Substitutions in a minibinder against a bacterial alkyl hydroperoxide reductase subunit C family protein

The target was a bacterial alkyl hydroperoxide reductase subunit C/thiol specific antioxidant domain-containing protein.

Target sequence: MKLPVPQTPSAKSYLGLTGEGSFAISQIKAQVVIIEIFNMYCSNCQREAPKVNELYRAVDKDPNLKGKIKIIGIGAGNTPLEAEVFRKNYQVPFPLFPDEDYAIHKAIGEVRTPFFICAKRNADGSLNVFHTNKGGFQAPAQFLKQIVTLSGL

Starting sequence of the minibinder: MSREEREREQAEIIAEFRRRFPELWGHLNASSINIMEEVVLELLERGYSAESIKRALERSLRFLRQ

A model of the two together, with the target as the first chain:
């Protein structure tokens, strides 16, 4: 599954990417990748955004997790502009990507949004999905604790 | 295109979208409508045609039928 390399230097650095063009999600330099599947017009996704931002901040300020867990969002059916408008309006501190033609959304089973996919890096460099969450999570700290426990971080 | 002209065209695009796709419109809350207005204005500023904007909106909003 391929995503466009962010043009924003901070987003590119956050993901540990050095090239241009596109990248595979497995190229993200992290032990755990948390993927939110969203749509910018989905009211539940709009309500969830502050909680996902809090999750990001909880990771960022924990010296045992910072750099090990990275978060991205994929906007099912959203254009690049719509993803950027959502990021700006909800002050999202992690990269958001378009899925303009629904290709990624179809590949993962046309899930309702928000939907969370949590994957851990294997020794061979591949990612293994170890947890999914249908809908929003209740408490960011509790969700983070669950991810840490299940991933073995 | 002047600000007034873009705002008029934005309103016409959104009004036509509402008329053509009332089911999709019915799924939108006030926040989503404000976001749609922002997206339409930005696309007009970038030179996209009214028809291409309407197609982009339908594609993005088709998700709400689920």
């Amino acid at each position: 599954m391929k995503l466009p390399v962010p043009q924003t230097p901070s987003a590119k650095s956050y993901l540990g990417l050095t090239g241009e063009g596109s990248f595979a999600i497995s190229q993200i330099k992290a032990q755990v990748v948390i993927i939110e599947i969203f749509n910018m017009y989905c009211s539940n996704c709009q309500r969830e955004a502050p909680k996902v931002n809090e999750l990001y901040r909880a990771v960022d300020k924990d010296p045992n997790l910072k750099g090990k867990i990275k978060i991205i969002g994929i906007g099912a059916g959203n254009t690049p502009l719509e993803a950027e408008v959502f990021r700006k309006n909800y002050q999202v501190p992690f990269p958001l990507f378009p899925d303009e033609d629904y290709a990624i959304h179809k590949a993962i089973g046309e899930v309702r949004t928000p939907f969370f996919i949590c994957a851990k890096r294997n020794a061979d460099g591949s990612l293994n999905v170890f947890h999914t969450n249908k809908g929003g999570f209740q408490a960011p700290a509790q969700f983070l604790k669950q991810i840490v426990t299940l991933s073995g971080l | 295109m002047s600000r007034e002209e873009r705002e008029r065209e934005q309103a016409e695009i959104i009004a036509e979208f509402r008329r053509r796709f009332p089911e999709l419109w019915g799924h939108l809350n006030a926040s989503s409508i404000n976001i749609m207005e922002e997206v339409v204005l930005e696309l007009l500023e970038r030179g996209y045609s009214a028809e291409s904007i309407k197609r982009a909106l339908e594609r993005s909003l088709r998700f709400l039928r689920q």

All structures and binding changes here came from a model's predictions of each variant's interface, and none was measured.

The first mutant carried Ile35Leu, in helix 3 of the binder, and its predicted affinity increased greatly. Isoleucine had rested against the target's Met40 and Tyr90. Leucine kept those partners and also reached Asn89, while the binder's Arg62 settled against the target's Tyr102. The two side chains are equal in size, so shape probably made the difference: leucine branches farther from the backbone, which suits a helix and may have fitted this largely nonpolar patch more easily. This mutant became the parent, the design on which further substitutions were made.

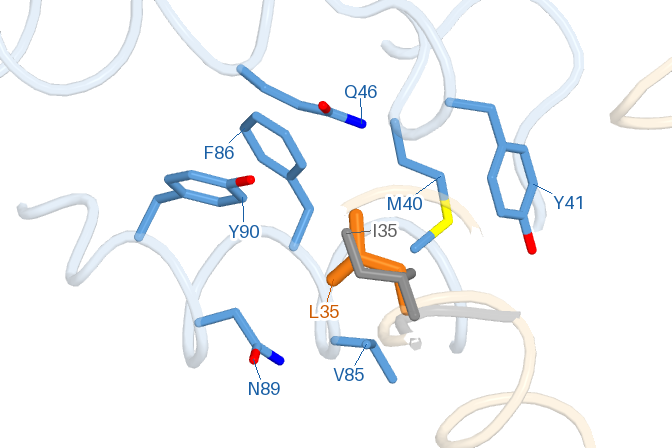
Ile35Leu among the target's Met40, Val85, Phe86, Asn89 and Tyr90, with the old side chain in gray, the new one in orange and target residues in blue. Only one of the repeated predictions is pictured each time, with dashes for its possible hydrogen bonds; some don't hold up in repeat predictions, and the text doesn't count them.

Ser60Ile, in helix 4, ranked far worse than the parent. The serine had made backbone hydrogen bonds to the target's Asn39 and Tyr102, lain against Tyr41, and bonded through its hydroxyl to Glu82 and the backbone of Gly77. The mutant could not be placed reliably on the target, so its contacts were unknown. Isoleucine is bulkier and has no hydroxyl, and it probably could neither fit this polar niche nor satisfy the groups lining it. Ser60 was retained.

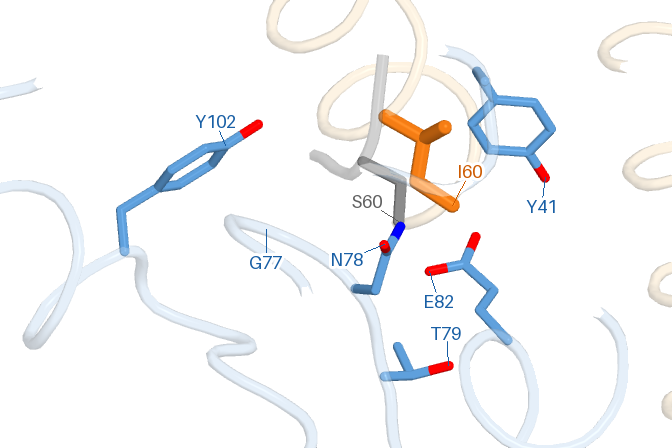
Ser60Ile laid onto the parent's pose, with the target's Tyr41, Gly77, Glu82 and Tyr102.

With Gln66Arg, at the binder's C-terminus, predicted binding was essentially unchanged. Glutamine had only grazed the target's His105, Glu110 and Arg112. Arginine lay along Glu110 and formed hydrogen bonds to its backbone and to His105. Such bonds at a chain end may be worth little, since they compete with water and restrict the tail's motion. The parent stayed as it was.

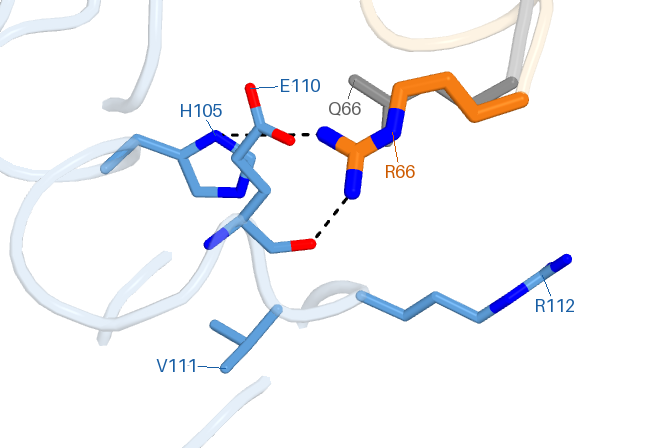
Gln66Arg beside the target's His105, Glu110, Val111 and Arg112.

The next mutant combined Val39Leu in helix 3 with Leu61Arg in helix 4, and the modelled interface deteriorated sharply. The binder's Val39 had fitted against the target's Met40, Glu82 and Val85, whereas the longer leucine met Leu81 and Glu82. At position 61, leucine had leaned on the target's Tyr41, which arginine hardly reached. Added contacts from the binder's Arg46 and Leu64, to the target's Leu81 and Tyr41 respectively, did not compensate. Each substitution gave up some nonpolar packing, so either or both could have been responsible, and neither was kept.

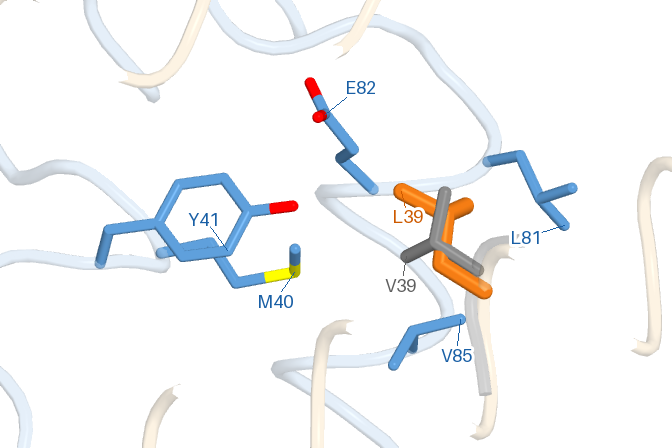
Val39Leu with the target's Met40, Tyr41, Leu81, Glu82 and Val85.

Leu61Trp, made on its own, reduced predicted binding. Tryptophan lay against the target's Tyr41 as leucine had, and the binder's Leu64 also touched that residue. However, the binder's Ser60 lost its backbone hydrogen bond to the target's Tyr102. Making room for the large indole may have nudged the neighboring serine out of position, and the substitution was dropped.

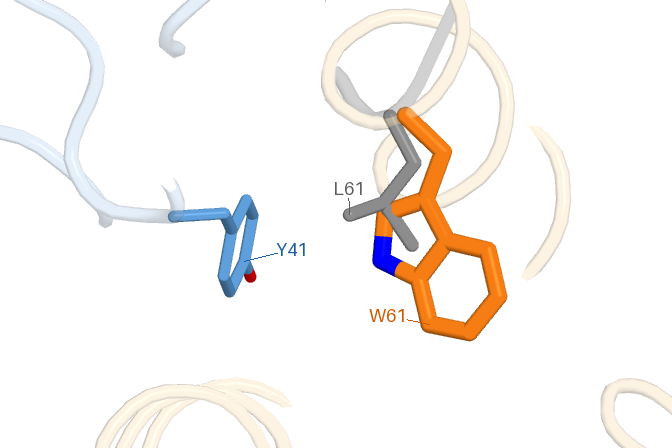
Leu61Trp next to the target's Tyr41.

A mutant with Ser32Gln in helix 3 and Ser60Asn in helix 4 was expected to be a much weaker binder. Gln32 preserved the serine's hydrogen bond to the backbone of the target's Tyr41, but lost the packing there and the bond to Gln46. Asn60 bonded to the target's Asn39 and Asn78, giving up Gly77, Glu82 and Tyr102. Despite some new contacts elsewhere, the binder's Leu61 left the target's Tyr41, and the binder's Phe63 lost its bond to the target's Tyr102 and its contact with His105. Both amides may have been too large, although their effects could not be separated. Both serines stayed.

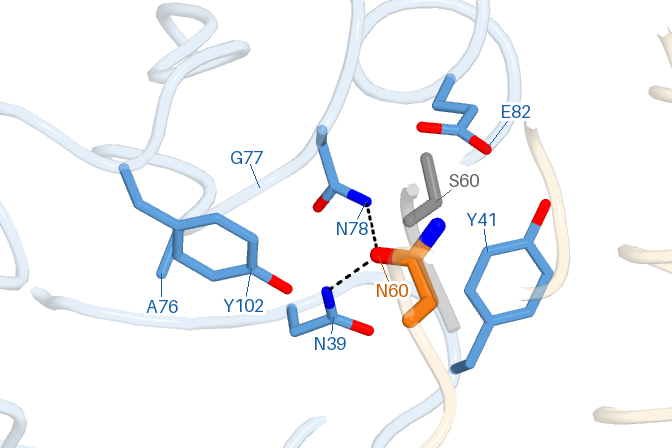
Ser60Asn among the target's Asn39, Tyr41, Gly77, Asn78, Glu82 and Tyr102.

Ala56Gln, in helix 4, was then paired with Gln66Arg, and this mutant ranked better than the parent. Alanine had made no lasting contact, but the longer, polar glutamine reached the target's Thr79, touching it and forming a hydrogen bond. Arg66 this time found no stable partner, where the original glutamine had brushed the target. Because Gln66Arg alone had made no clear difference to the same parent, the gain most likely came from Ala56Gln. Both substitutions were carried into the new parent.

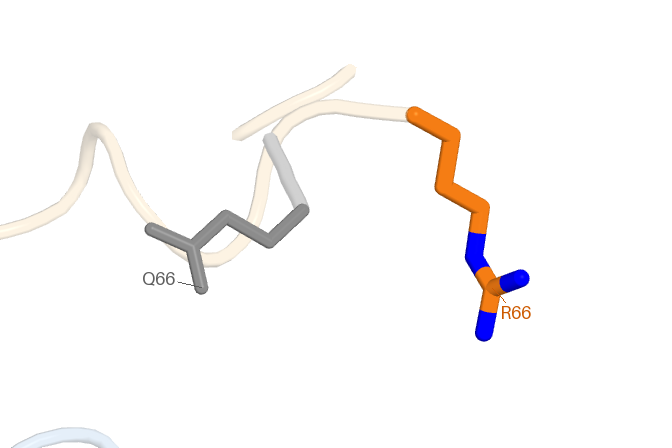
Gln66Arg, with the earlier binder laid onto the mutant's pose and no target residue near enough to be drawn.

Asn34Arg, in helix 3, left predicted affinity about where it was. Neither side chain engaged the target consistently, so the extra length and positive charge apparently had nothing to act on. The parent kept Asn34.

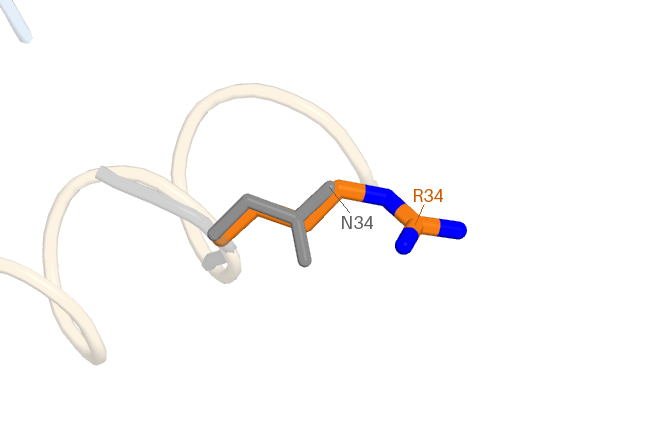
Asn34Arg, with no target residue near enough to be drawn.

Predicted affinity decreased with Leu61Phe. Like leucine, phenylalanine rested on the target's Tyr41, and the binder's Phe63 gained a contact with the target's Arg112, so the contacts did not explain the decline. Taken with the tryptophan result, it suggested that an aromatic ring fitted here less well than the smaller leucine, which was retained.

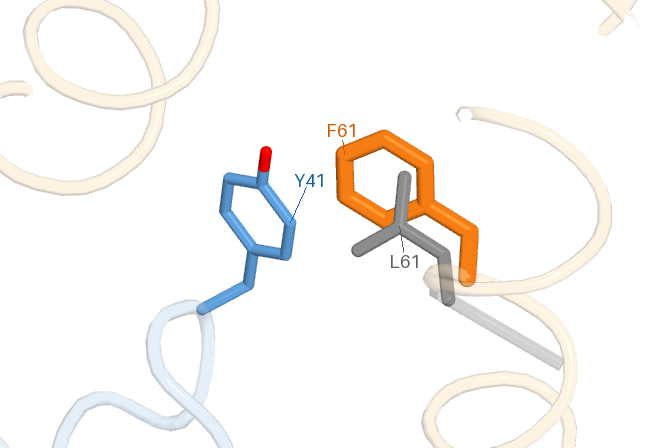
Leu61Phe next to the target's Tyr41.

With Leu64Val, in the binder's C-terminal loop, the modelled interface improved. Leucine had held no persistent contact in this parent, whereas valine sat against the target's Asn39 and Tyr41. The binder's Phe63 meanwhile exchanged its contact with the target's Asn39 for one with Glu110. The shorter nonpolar side chain probably tucked in where leucine could not settle. This mutant became the parent.

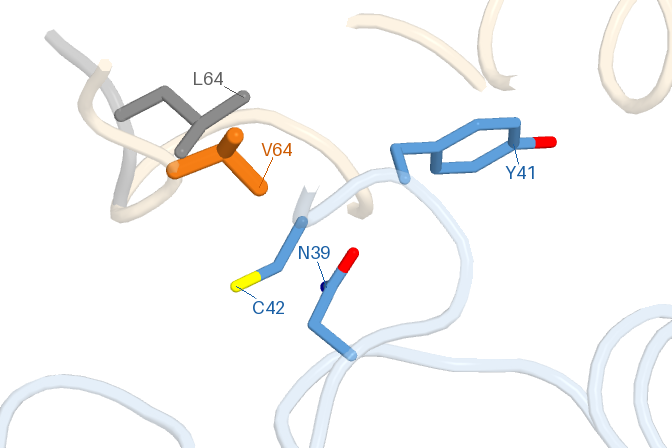
Leu64Val beside the target's Asn39, Tyr41 and Cys42.

Ser32Asn greatly reduced predicted binding. Asparagine reproduced the serine's contacts with the target's Tyr41 and Gln46, but there were losses elsewhere. Hydrogen bonds disappeared between the binder's Asn29 and the target's Gln46, and between the binder's Ser60 and the target's Tyr102, while the binder's Phe63 shifted back from the target's Glu110 to Asn39. Even a modestly larger side chain here may have changed how the whole binder sat. Ser32 was kept.

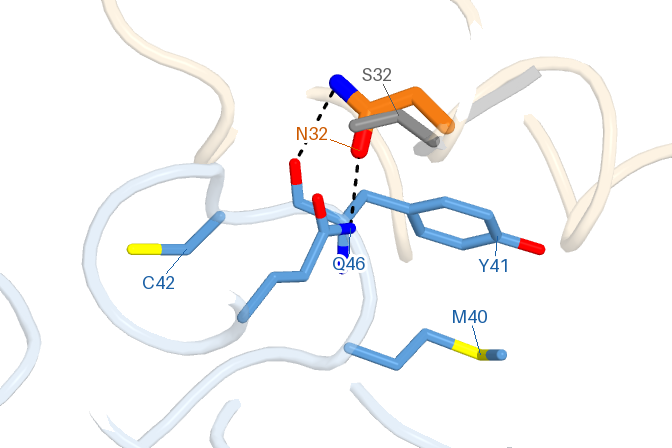
Ser32Asn with the target's Met40, Tyr41, Cys42 and Gln46.

The Ser60Lys mutant ranked far worse than the parent. Lysine touched the target's Glu82 but formed no salt bridge with it, and all of the serine's hydrogen bonds were gone. The binder's Arg59 and Arg62 also lost their hold on the target's Tyr102. As with isoleucine and asparagine, the likely difficulty was a side chain too large for the niche, even when its charge complemented the nearby glutamate. The substitution was discarded.

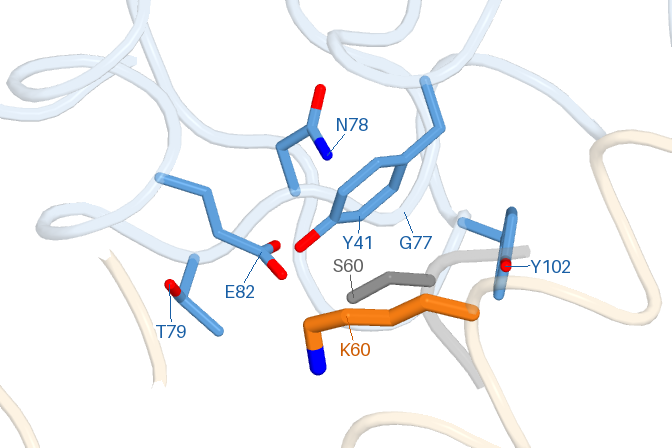
Ser60Lys among the target's Tyr41, Gly77, Thr79, Glu82 and Tyr102.

Asn29Tyr, in the loop before helix 3, made no clear difference to predicted binding. Tyrosine lay against the target's Ser43 in place of the asparagine's hydrogen bond to Gln46. The binder's Ser31 took over from Ser32 in bonding to that glutamine, and the binder's Arg59 gained a salt bridge to the target's Glu100. Gains and losses seemed to balance, and Asn29 remained.

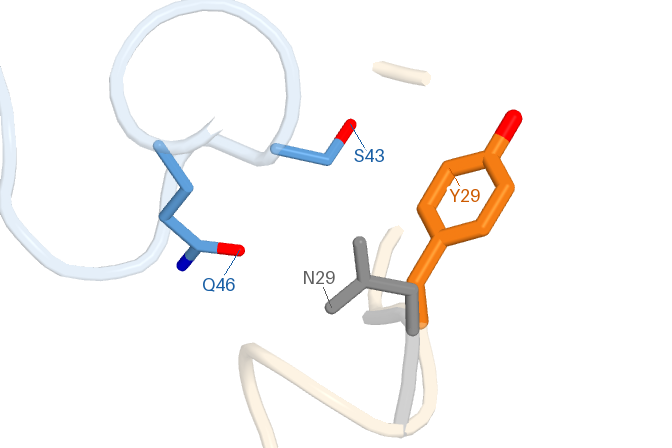
Asn29Tyr near the target's Ser43 and Gln46.

Leu35Met ranked about level with the parent. Leucine had touched the target's Met40 and Asn89 in this design, and the flexible methionine added Gln46, Val85, Phe86 and Tyr90. Its wider reach may have been offset by the cost of ordering a more mobile side chain. Like leucine, it is nonpolar and lacks isoleucine's branch next to the backbone, which could explain why it was tolerated. Leu35 stayed.

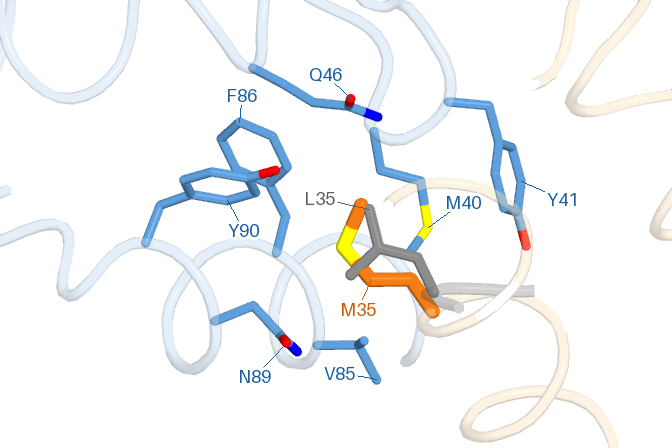
Leu35Met among the target's Met40, Gln46, Val85, Phe86, Asn89 and Tyr90.

With Met36Val, in helix 3, predicted affinity decreased steeply. Methionine had only skimmed the target's Tyr41, and valine made fuller contact with it. Yet the binder's Ser32 lost its packing on that tyrosine, and the binder's Ser60 lost its backbone hydrogen bonds to the target's Asn39 and Tyr102. Methionine may have supported the arrangement of the binder's helices in a way that the short, branched valine could not. Met36 was retained.

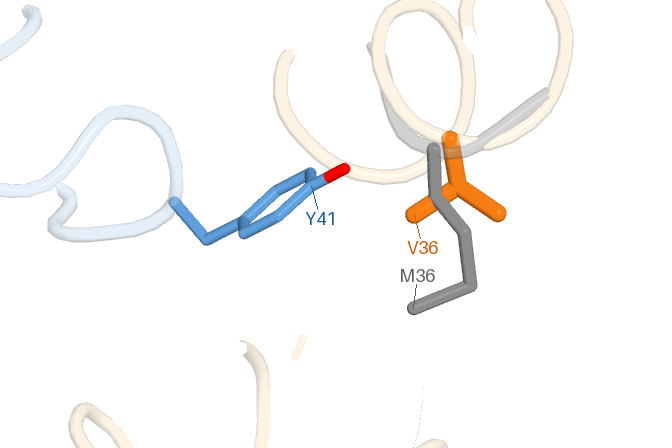
Met36Val next to the target's Tyr41.

The Arg66Asn mutant was expected to bind about as well as the parent. Arginine had lacked a stable partner, while asparagine touched the target's Cys42 and Ser43 and formed hydrogen bonds to Ser43 and the backbone of Tyr41. Extra bonds from the chain end again seemed to count for little, and Arg66 was kept.

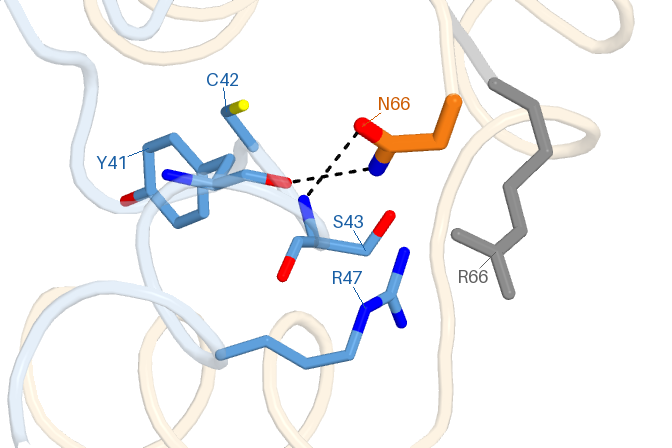
Arg66Asn beside the target's Tyr41, Cys42, Ser43 and Arg47.

The best design overall carried Ile35Leu, Ala56Gln, Leu64Val and Gln66Arg. It ranked far better than the starting minibinder, and its interface was predicted with confidence.

Final sequence: MSREEREREQAEIIAEFRRRFPELWGHLNASSINLMEEVVLELLERGYSAESIKRQLERSLRFVRR

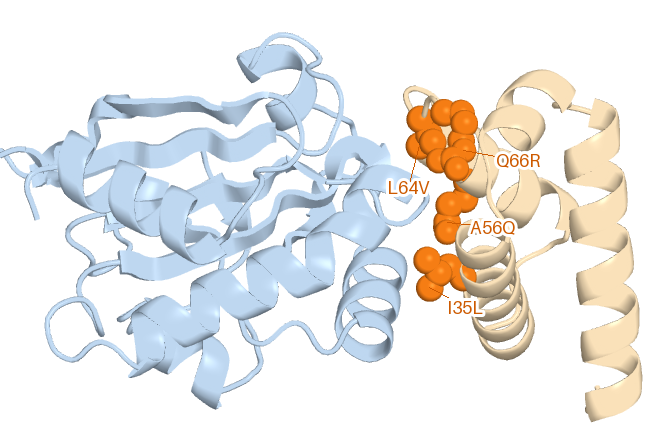
The whole final complex, with the target in pale blue, the binder in pale orange and the side chains that differ from the start as orange spheres.

Taken together, the predictions favored a binder that covered the region around the target's Met40 and Tyr41 with nonpolar side chains of moderate size. On the binder, that meant leucine or methionine over isoleucine at 35, leucine at 61 and valine at 64, with methionine kept at 36 despite its faint contact. The binder's Glu38, Val39, Glu42 and Leu43 lined the target helix bearing Leu81, Val85 and Asn89, while the binder's Arg59, Arg62 and Phe63 gathered around the target's Tyr102. Glutamine at 56 appeared helpful, although its bond to the target's Thr79 did not persist in the final model.

The predictions also strongly favored small, hydrogen-bonding serines at binder positions 32 and 60, the former facing the target's Tyr41 and Gln46, the latter Asn39, Gly77, Glu82 and Tyr102. They argued against larger side chains at either serine, aromatic rings at 61, valine at 36, and Val39Leu combined with Leu61Arg. The substitutions tried at 29, 34 and 66 mattered little, and added contacts generally seemed less valuable than keeping the two serines seated.